Q: Which surface of the target does this binder cover?

A: A largely helical patch of greasy side chains, with charged ones alongside, on a bacterial TrfB transcriptional repressor protein domain-containing protein. All structures and binding changes here are computed, not measured.

Q: The target sequence is: MTAEQYDALVKLMRGSPDSAGNLAARRVLVDGVSKAEAGRETGASRSTVHLTVKRYIEGYELMKKVFSS

The starting minibinder, 93 residues long, is: SLEALRRRAARKALLAFAKDIERYVAENPGVSIIDDKTAERLLKHVDRIKDSVSKANVEGFRELIEKIKTPDFNIDLILKLMAKKVKKLAAQQ

Predicted starting complex, target first:
Amino acid sequence: MTAEQYDALVKLMRGSPDSAGNLAARRVLVDGVSKAEAGRETGASRSTVHLTVKRYIEGYELMKKVFSS
Amino acid sequence: SLEALRRRAARKALLAFAKDIERYVAENPGVSIIDDKTAERLLKHVDRIKDSVSKANVEGFRELIEKIKTPDFNIDLILKLMAKKVKKLAAQQ
């Protein structure tokens, strides 16, 4: 997804954009960096990175389903 | 014609849905979750429009209304986007 889409999604889902988990998820979802590398960059745990990425993928798919047609 | 009457009725139902959403947002600033009674009212609006919009639209609205019963979303932003979508569908009738 684009940076603009990710940032809008964080606002819609009440995310904390400055958290280590969100910084890691942004690297994964916007920049295509691996979850392991994003965790190393930010200090976020493997489980935090996984759950945060999953949360935003699921939210993205719902928003796309409802609003893109 | 009957088709023109059906399209007018569809636009009115869609606009009523959008107006109910907008009224709720104006009357409930800062609400963190939508209660079951309000969710049921919104789902009744979806039922009234189900033959005027695509099946994908109906399914999408139903899923979204269920999801906003939890605190995972910014309700004000979601409802404003939903009202805008419903108005767009009304304009397409």
């Amino acid at each position: 997804m684009t940076a603009e889409q990710y940032d809008a999604l964080v606002k819609l889902m009440r995310g904390s954009p400055d958290s280590a988990g969100n910084l890691a998820a942004r690297r994964v979802l916007v920049d295509g960096v691996s979850k392991a590398e994003a965790g190393r960059e930010t200090g976020a745990s493997r489980s935090t990175v996984h759950l945060t990425v999953k949360r935003y993928i699921e939210g993205y798919e719902l928003m796309k389903k409802v609003f893109s047609s | 014609s009957l088709e023109a009457l059906r399209r007018r009725a569809a636009r009115k139902a869609l606009l009523a849905f959008a107006k109910d959403i907008e009224r709720y947002v104006a009357e409930n600033p800062g609400v963190s979750i939508i209660d079951d009674k309000t969710a049921e009212r919104l789902l009744k609006h979806v039922d009234r429009i189900k033959d005027s919009v695509s099946k994908a639209n109906v399914e999408g609205f139903r899923e979204l209304i269920e999801k906003i019963k939890t605190p995972d979303f910014n309700i004000d932003l979601i409802l404003k986007l939903m009202a805008k979508k419903v108005k767009k569908l009304a304009a397409q009738q």

How do they meet?

A: The binder's third helix lies along target Leu62, Lys65, Val66 and Phe67. The following loop and fourth helix cover target Lys11, Leu12, Met13 and Met63, and also reach Phe67.

Q: Is I78V bad news for binding?

A: No, the prediction is neutral news. Ile78, in the binder's fourth helix, rests against target Leu12 and Met63, while the shorter valine only grazes Leu12 and Phe67. That packing seems dispensable. The starting design remains the baseline, the best so far, on which each edit is made.

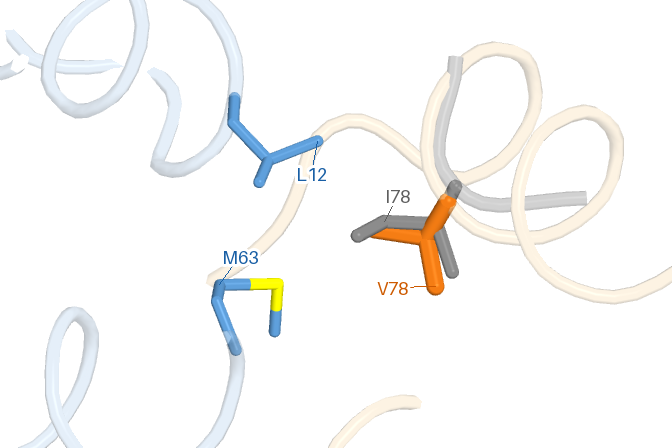
I78V beside target Leu12 and Met63, with the old side chain gray, the new one orange and target residues blue. Only one of the repeated predictions is pictured each time, with dashes for its possible hydrogen bonds; the text counts only contacts that most of the models share.

Q: If the binder carried F61K, would its binding get stronger?

A: No, it is predicted to weaken sharply. Phe61, in the binder's third helix, covers target Val66, and with lysine there is no reliable bound pose. A charged side chain is probably a poor partner for that nonpolar spot.

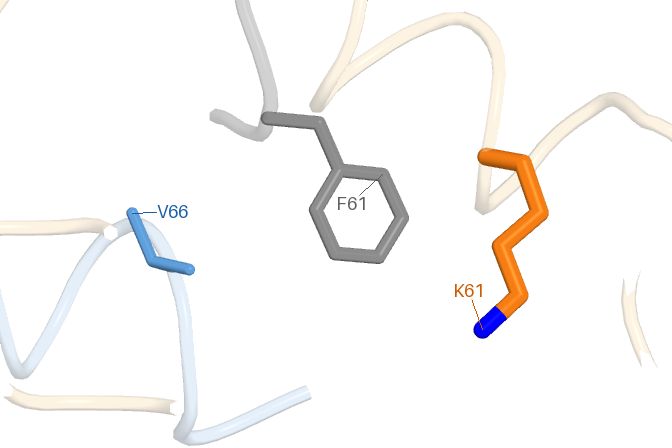
F61K overlaid on the baseline's pose, with target Val66.

Q: Any binding penalty from L81I?

A: Yes, a large predicted penalty. Either side chain reaches target Leu12 and Phe67 from the fourth helix, but other contacts shift. Binder Leu64, Lys67 and Ile78 lose target Phe67, Leu62 and Met63, respectively, although binder Asn57 gains hydrogen bonds to the target backbone. Isoleucine branches closer to the backbone, which may disturb how the helices sit.

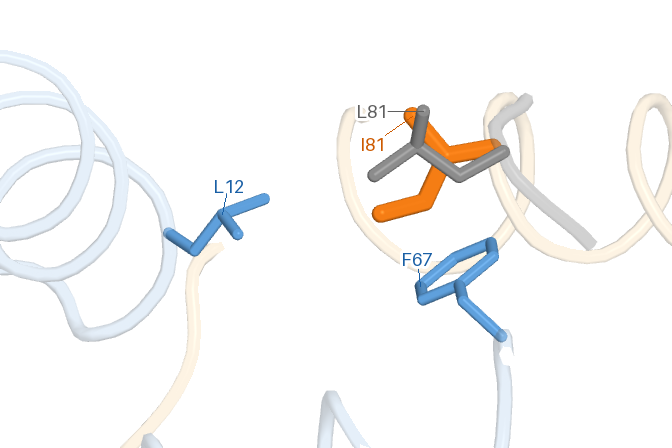
L81I with target Leu12 and Phe67.

Q: Should L64W be considered a gain-of-binding variant?

A: No, it loses a great deal of predicted binding. Leu64, in the binder's third helix, nestles against target Val66 and Phe67. The tryptophan variant cannot be placed with confidence, suggesting that its double ring is too big for the space.

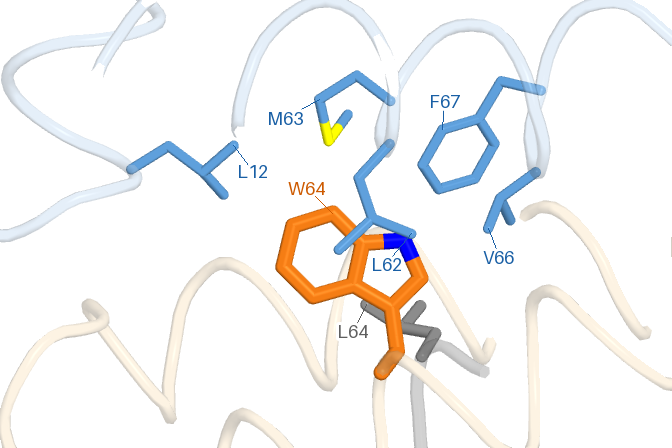
L64W among target Leu12, Leu62, Met63, Val66 and Phe67.

Q: Does E63P spell trouble for binding?

A: Yes, modelled binding suffers. Binder Glu63 leans on target Leu62 and forms a salt bridge with target Lys65. Proline keeps the Leu62 contact but loses the charge pairing. Lacking a backbone amide hydrogen, it may also strain the third helix.

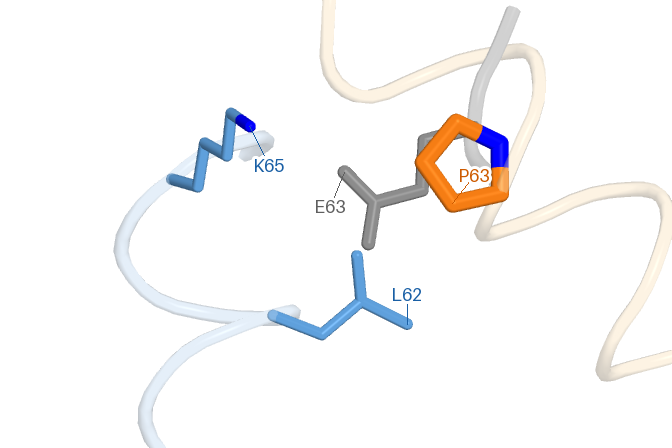
E63P with target Leu62 and Lys65.

Q: Would the binder hold on more tightly with L64M?

A: No, predicted binding stays about the same. Methionine keeps target Val66 and Phe67 and extends to Leu62 and Met63, while binder Met82 replaces Lys85 against Phe67. A flexible nonpolar chain seems to fit, but touching more residues brings no clear benefit, so the baseline keeps leucine.

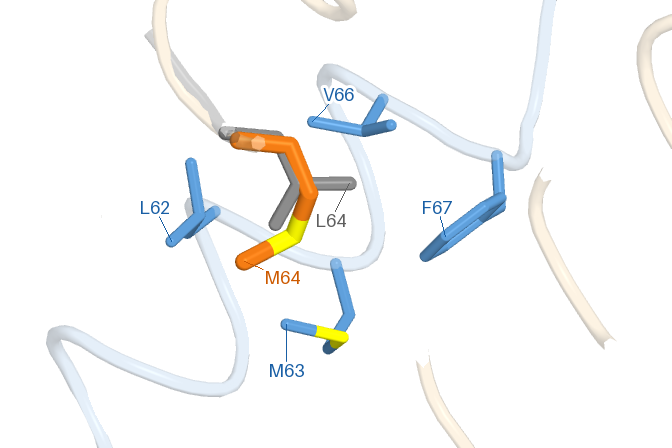
L64M with target Leu62, Met63, Val66 and Phe67.

Q: Does I78M carry a binding cost?

A: Yes, a steep one in the prediction. Methionine meets target Leu12 and Met63 just as isoleucine does, but binder Lys85 loses its hydrogen bond to the backbone of target Ser69. The longer chain may crowd the interface, though the contacts hardly explain so large a drop.

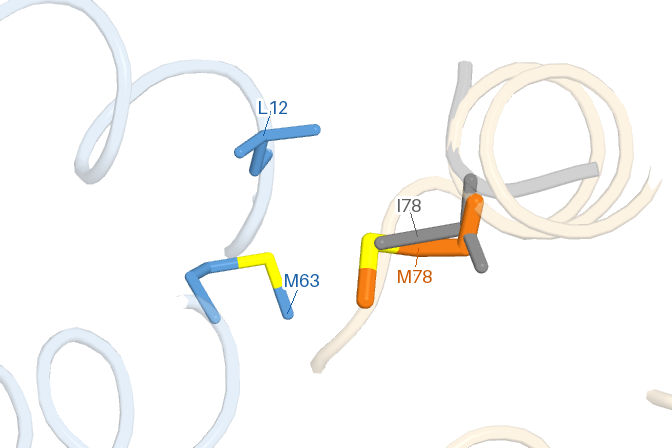
I78M with target Leu12 and Met63.

Q: Does L77V count as a gain in binding?

A: No, it is expected to lose binding. Leu77, in the binder's fourth helix, spans target Lys11 and Leu12, whereas valine touches only Leu12. It is probably too short to cover both.

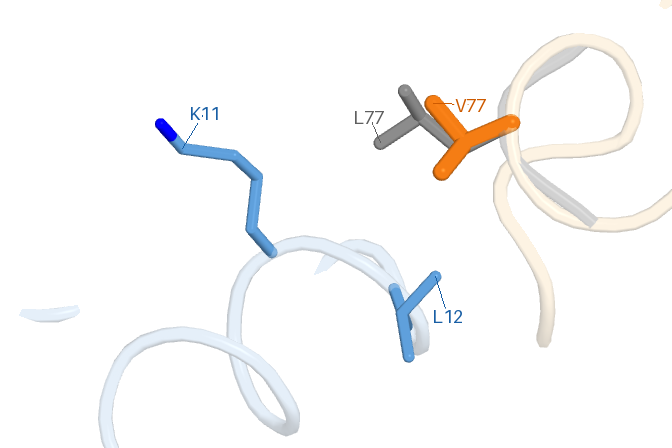
L77V with target Lys11 and Leu12.

Q: Plainly put, is N74E bad for binding?

A: Yes, predicted binding suffers badly. Asn74, in the binder's loop, touches target Leu12, and their backbones share a hydrogen bond. Glutamate leaves no dependable pose. Since that bond comes from the backbone, asparagine may help by supporting the loop's shape.

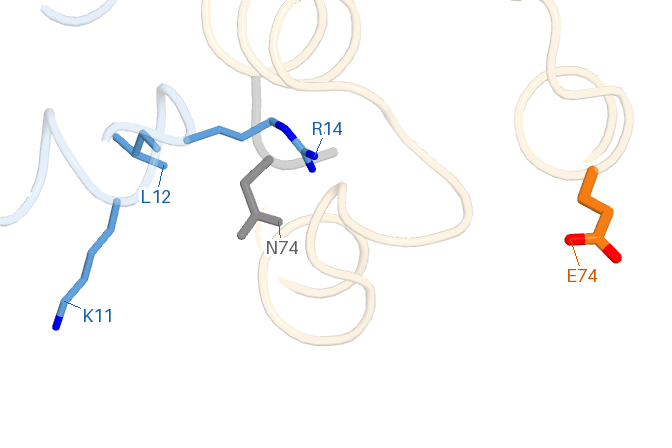
N74E overlaid on the baseline's pose, with target Lys11, Leu12 and Arg14.

Q: If the binder carried I75A, would binding strengthen?

A: Yes, it is predicted to strengthen, and I75A joins the baseline. Neither side chain at this fourth-helix position keeps a consistent hold on the target. Elsewhere, binder Leu64 replaces Lys67 against target Leu62, and binder Asn74 stops packing against Leu12 but keeps its backbone bond. The benefit looks indirect, with no clear cause in the contacts.

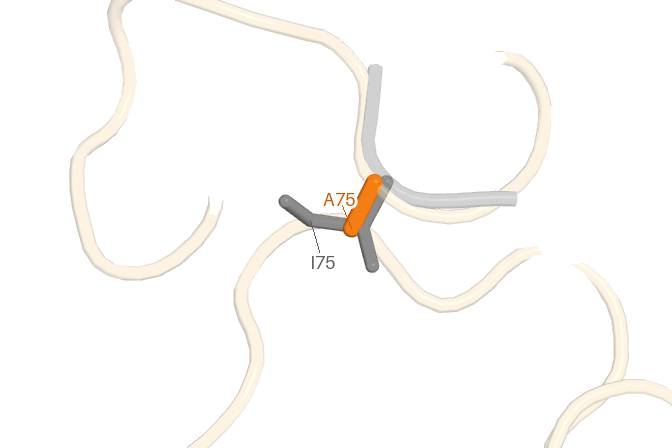
I75A, with no target residue near enough to draw.

Q: Any binding penalty from F61E?

A: Yes, a heavy computed penalty. The ring covering target Val66 is gone, and no convincing pose emerges. Both charges now fare poorly at binder position 61, which points to a need for nonpolar packing.

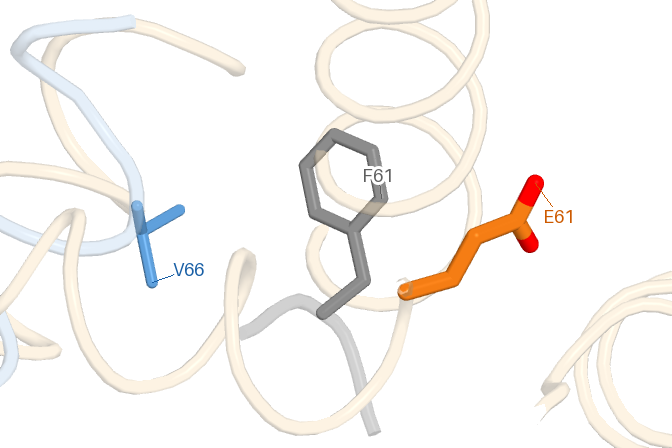
F61E overlaid on the baseline's pose, with target Val66.

Q: Is N74F a gain-of-binding variant?

A: No, predicted binding falls steeply. The baseline's loop bonds to the backbone of target Leu12, but with phenylalanine the binder's placement becomes uncertain. A greasy ring seems no more able than glutamate to stand in for the small, polar asparagine.

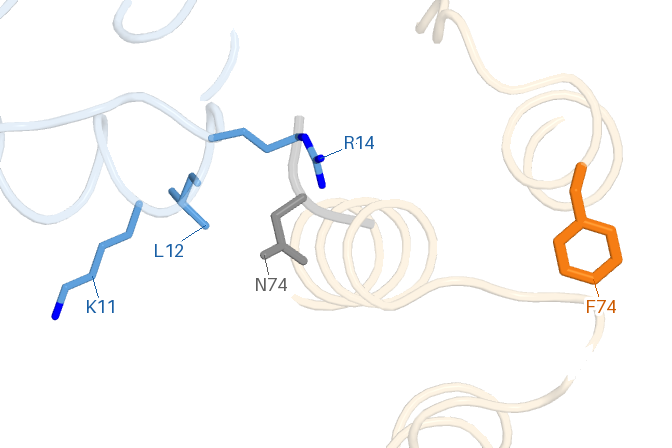
N74F overlaid on the baseline's pose, with target Lys11, Leu12 and Arg14.

Q: Is L81Y bad news for binding?

A: Yes, computed binding declines. Tyrosine touches target Leu12 and Phe67, as leucine does, so the contacts leave the loss unexplained. Taken with L81I, it suggests that this site prefers leucine's particular shape.

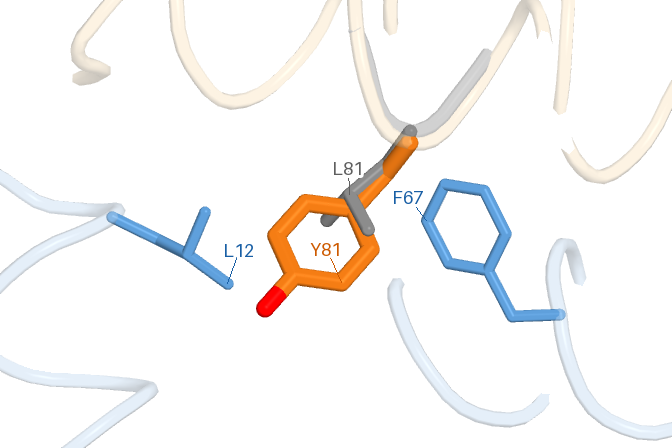
L81Y with target Leu12 and Phe67.

Q: Would G60F make binding stronger?

A: No, it is predicted to be much weaker. Gly60, in the binder's third helix, just skims target Leu62, Lys65 and Val66, and the phenylalanine variant has no trustworthy pose. Having no side chain here probably lets the helix approach closely, and a ring would get in the way.

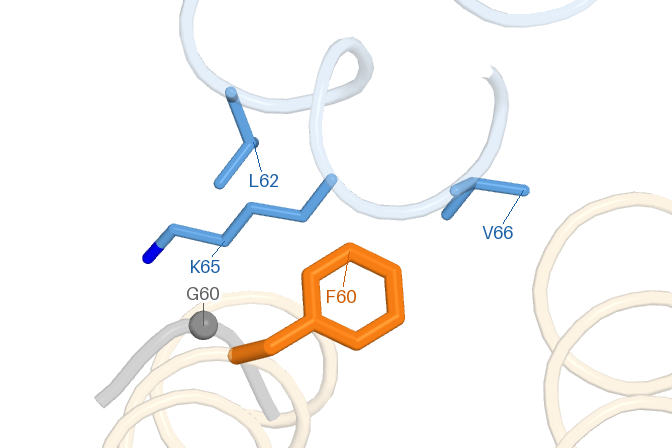
G60F with target Leu62, Lys65 and Val66.

Q: Is there a binding cost to N74W?

A: Yes, a severe predicted cost. Where binder Asn74 bonds to the backbone of target Leu12, tryptophan leaves the complex without a reliable arrangement. Like glutamate and phenylalanine, it is larger than asparagine and may upset the loop's fit.

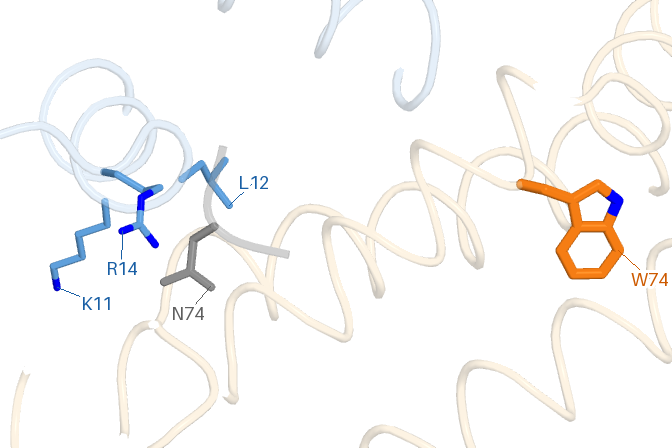
N74W overlaid on the baseline's pose, with target Lys11, Leu12 and Arg14.

Q: Should I78G be considered a gain-of-binding variant?

A: Yes, it gains predicted binding, and the baseline becomes I75A/I78G. Isoleucine presses on target Leu12 and Met63, while glycine merely brushes Leu12. Binder Leu64 also loses target Leu62 and Phe67, and binder Phe73 loses Met63. In exchange, the backbone of binder Ser32 hydrogen-bonds to target Arg14, and binder Asn57 bonds to the backbone of target Lys65 and Val66. With valine neutral and methionine much worse on the earlier baseline, removing the side chain plausibly gives the binder room to resettle.

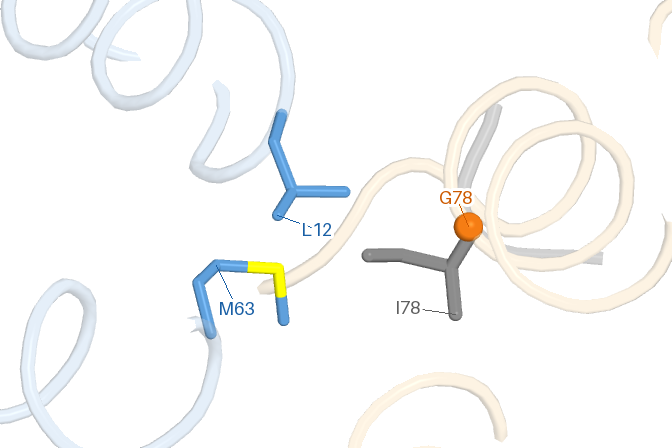
I78G with target Leu12 and Met63.

Q: Does A75L hurt binding?

A: Yes, modelled binding suffers. Both side chains only graze target Arg14. With leucine, binder Asn74 regains its packing against target Leu12, but binder Leu81 loses Leu12 and binder Ser32 loses its hydrogen bonds to Arg14. Alanine outperforms both isoleucine and leucine, so bulk here may shift neighbouring contacts unfavorably.

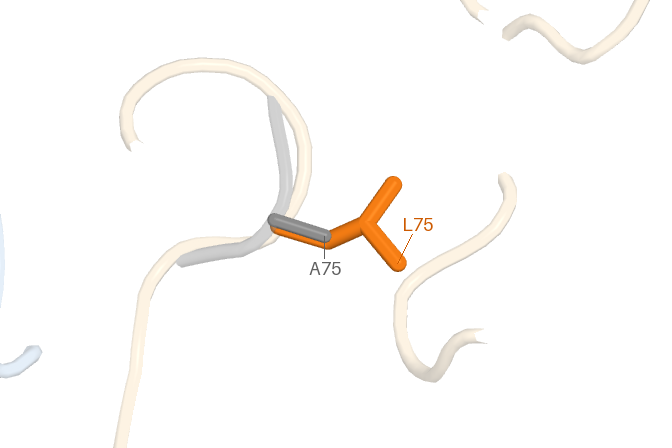
A75L, with no target residue close enough to show.

Q: If the binder carried K85A, would it bind more strongly?

A: Yes, stronger binding is predicted, and K85A enters the baseline. Lys85, in the binder's fourth helix, lies against target Val66 and Phe67 and hydrogen-bonds to the Ser68 backbone. Alanine keeps the packing without the bond. Binder Lys84 now reaches target Phe67, binder Leu64 reaches Met63, and binder Asn57 trades a hydrogen bond to Ser68 for packing against it. A compact, helix-friendly residue may let these surfaces fit more snugly.

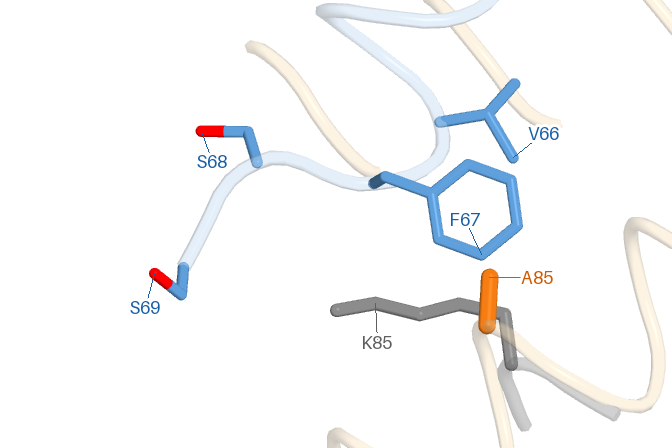
K85A with target Val66, Phe67, Ser68 and Ser69.

Q: Any binding penalty from L64F?

A: Yes, a predicted penalty. Phenylalanine keeps target Met63 and Val66 and adds Leu12 and Leu62. However, binder Leu81 moves from target Phe67 to Met63, and binder Asn57 loses its bond to the Val66 backbone and swaps its Ser68 packing for a hydrogen bond. With methionine tolerated and tryptophan strongly disfavored, rigid rings seem to crowd this site.

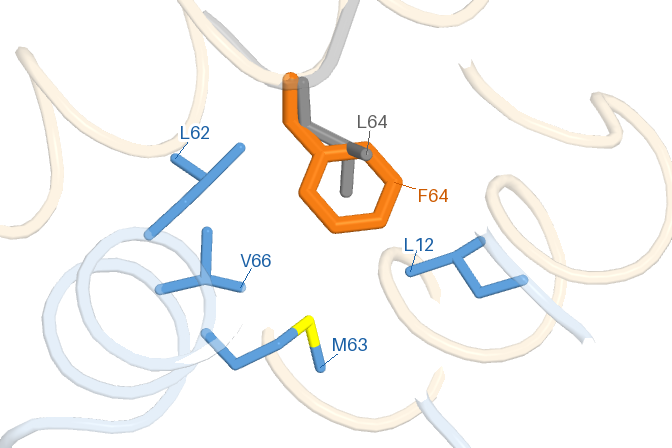
L64F with target Leu12, Leu62, Met63 and Val66.

Q: Which design comes out best overall?

A: I75A/I78G/K85A, which has a confidently modelled interface and far better predicted binding than the start. Its sequence is: SLEALRRRAARKALLAFAKDIERYVAENPGVSIIDDKTAERLLKHVDRIKDSVSKANVEGFRELIEKIKTPDFNADLGLKLMAKAVKKLAAQQ

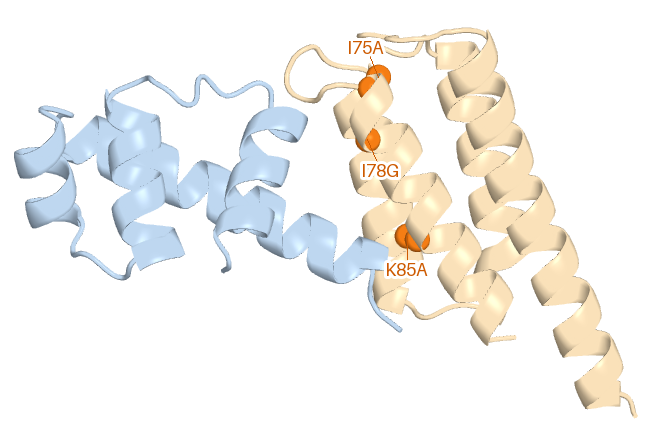
The whole final complex, with the target pale blue, the binder pale orange and the I75A/I78G/K85A changes as orange spheres.

Q: So what does this target want from a binder?

A: The predictions favor well-fitted nonpolar side chains: binder Phe61 on target Val66, Leu64 on Met63 and Val66, Leu77 on Lys11 and Leu12, and Leu81 on Leu12 and Phe67. Around them, they favor binder Glu63 pairing with target Lys65, and Asn74 where the loop meets the Leu12 backbone. Binder Ser32 and Asn57 add hydrogen bonds and Phe73 adds packing, though no variant tests them directly.

They also favor small binder residues: glycine at 60 and 78, and alanine at 75 and 85. They disfavor charge at 61, proline at 63, rings at 60 or 64, larger residues at 74, a shorter chain at 77, methionine at 78, and isoleucine or tyrosine at 81. Every predicted gain here comes from trimming a side chain while keeping the main nonpolar anchors.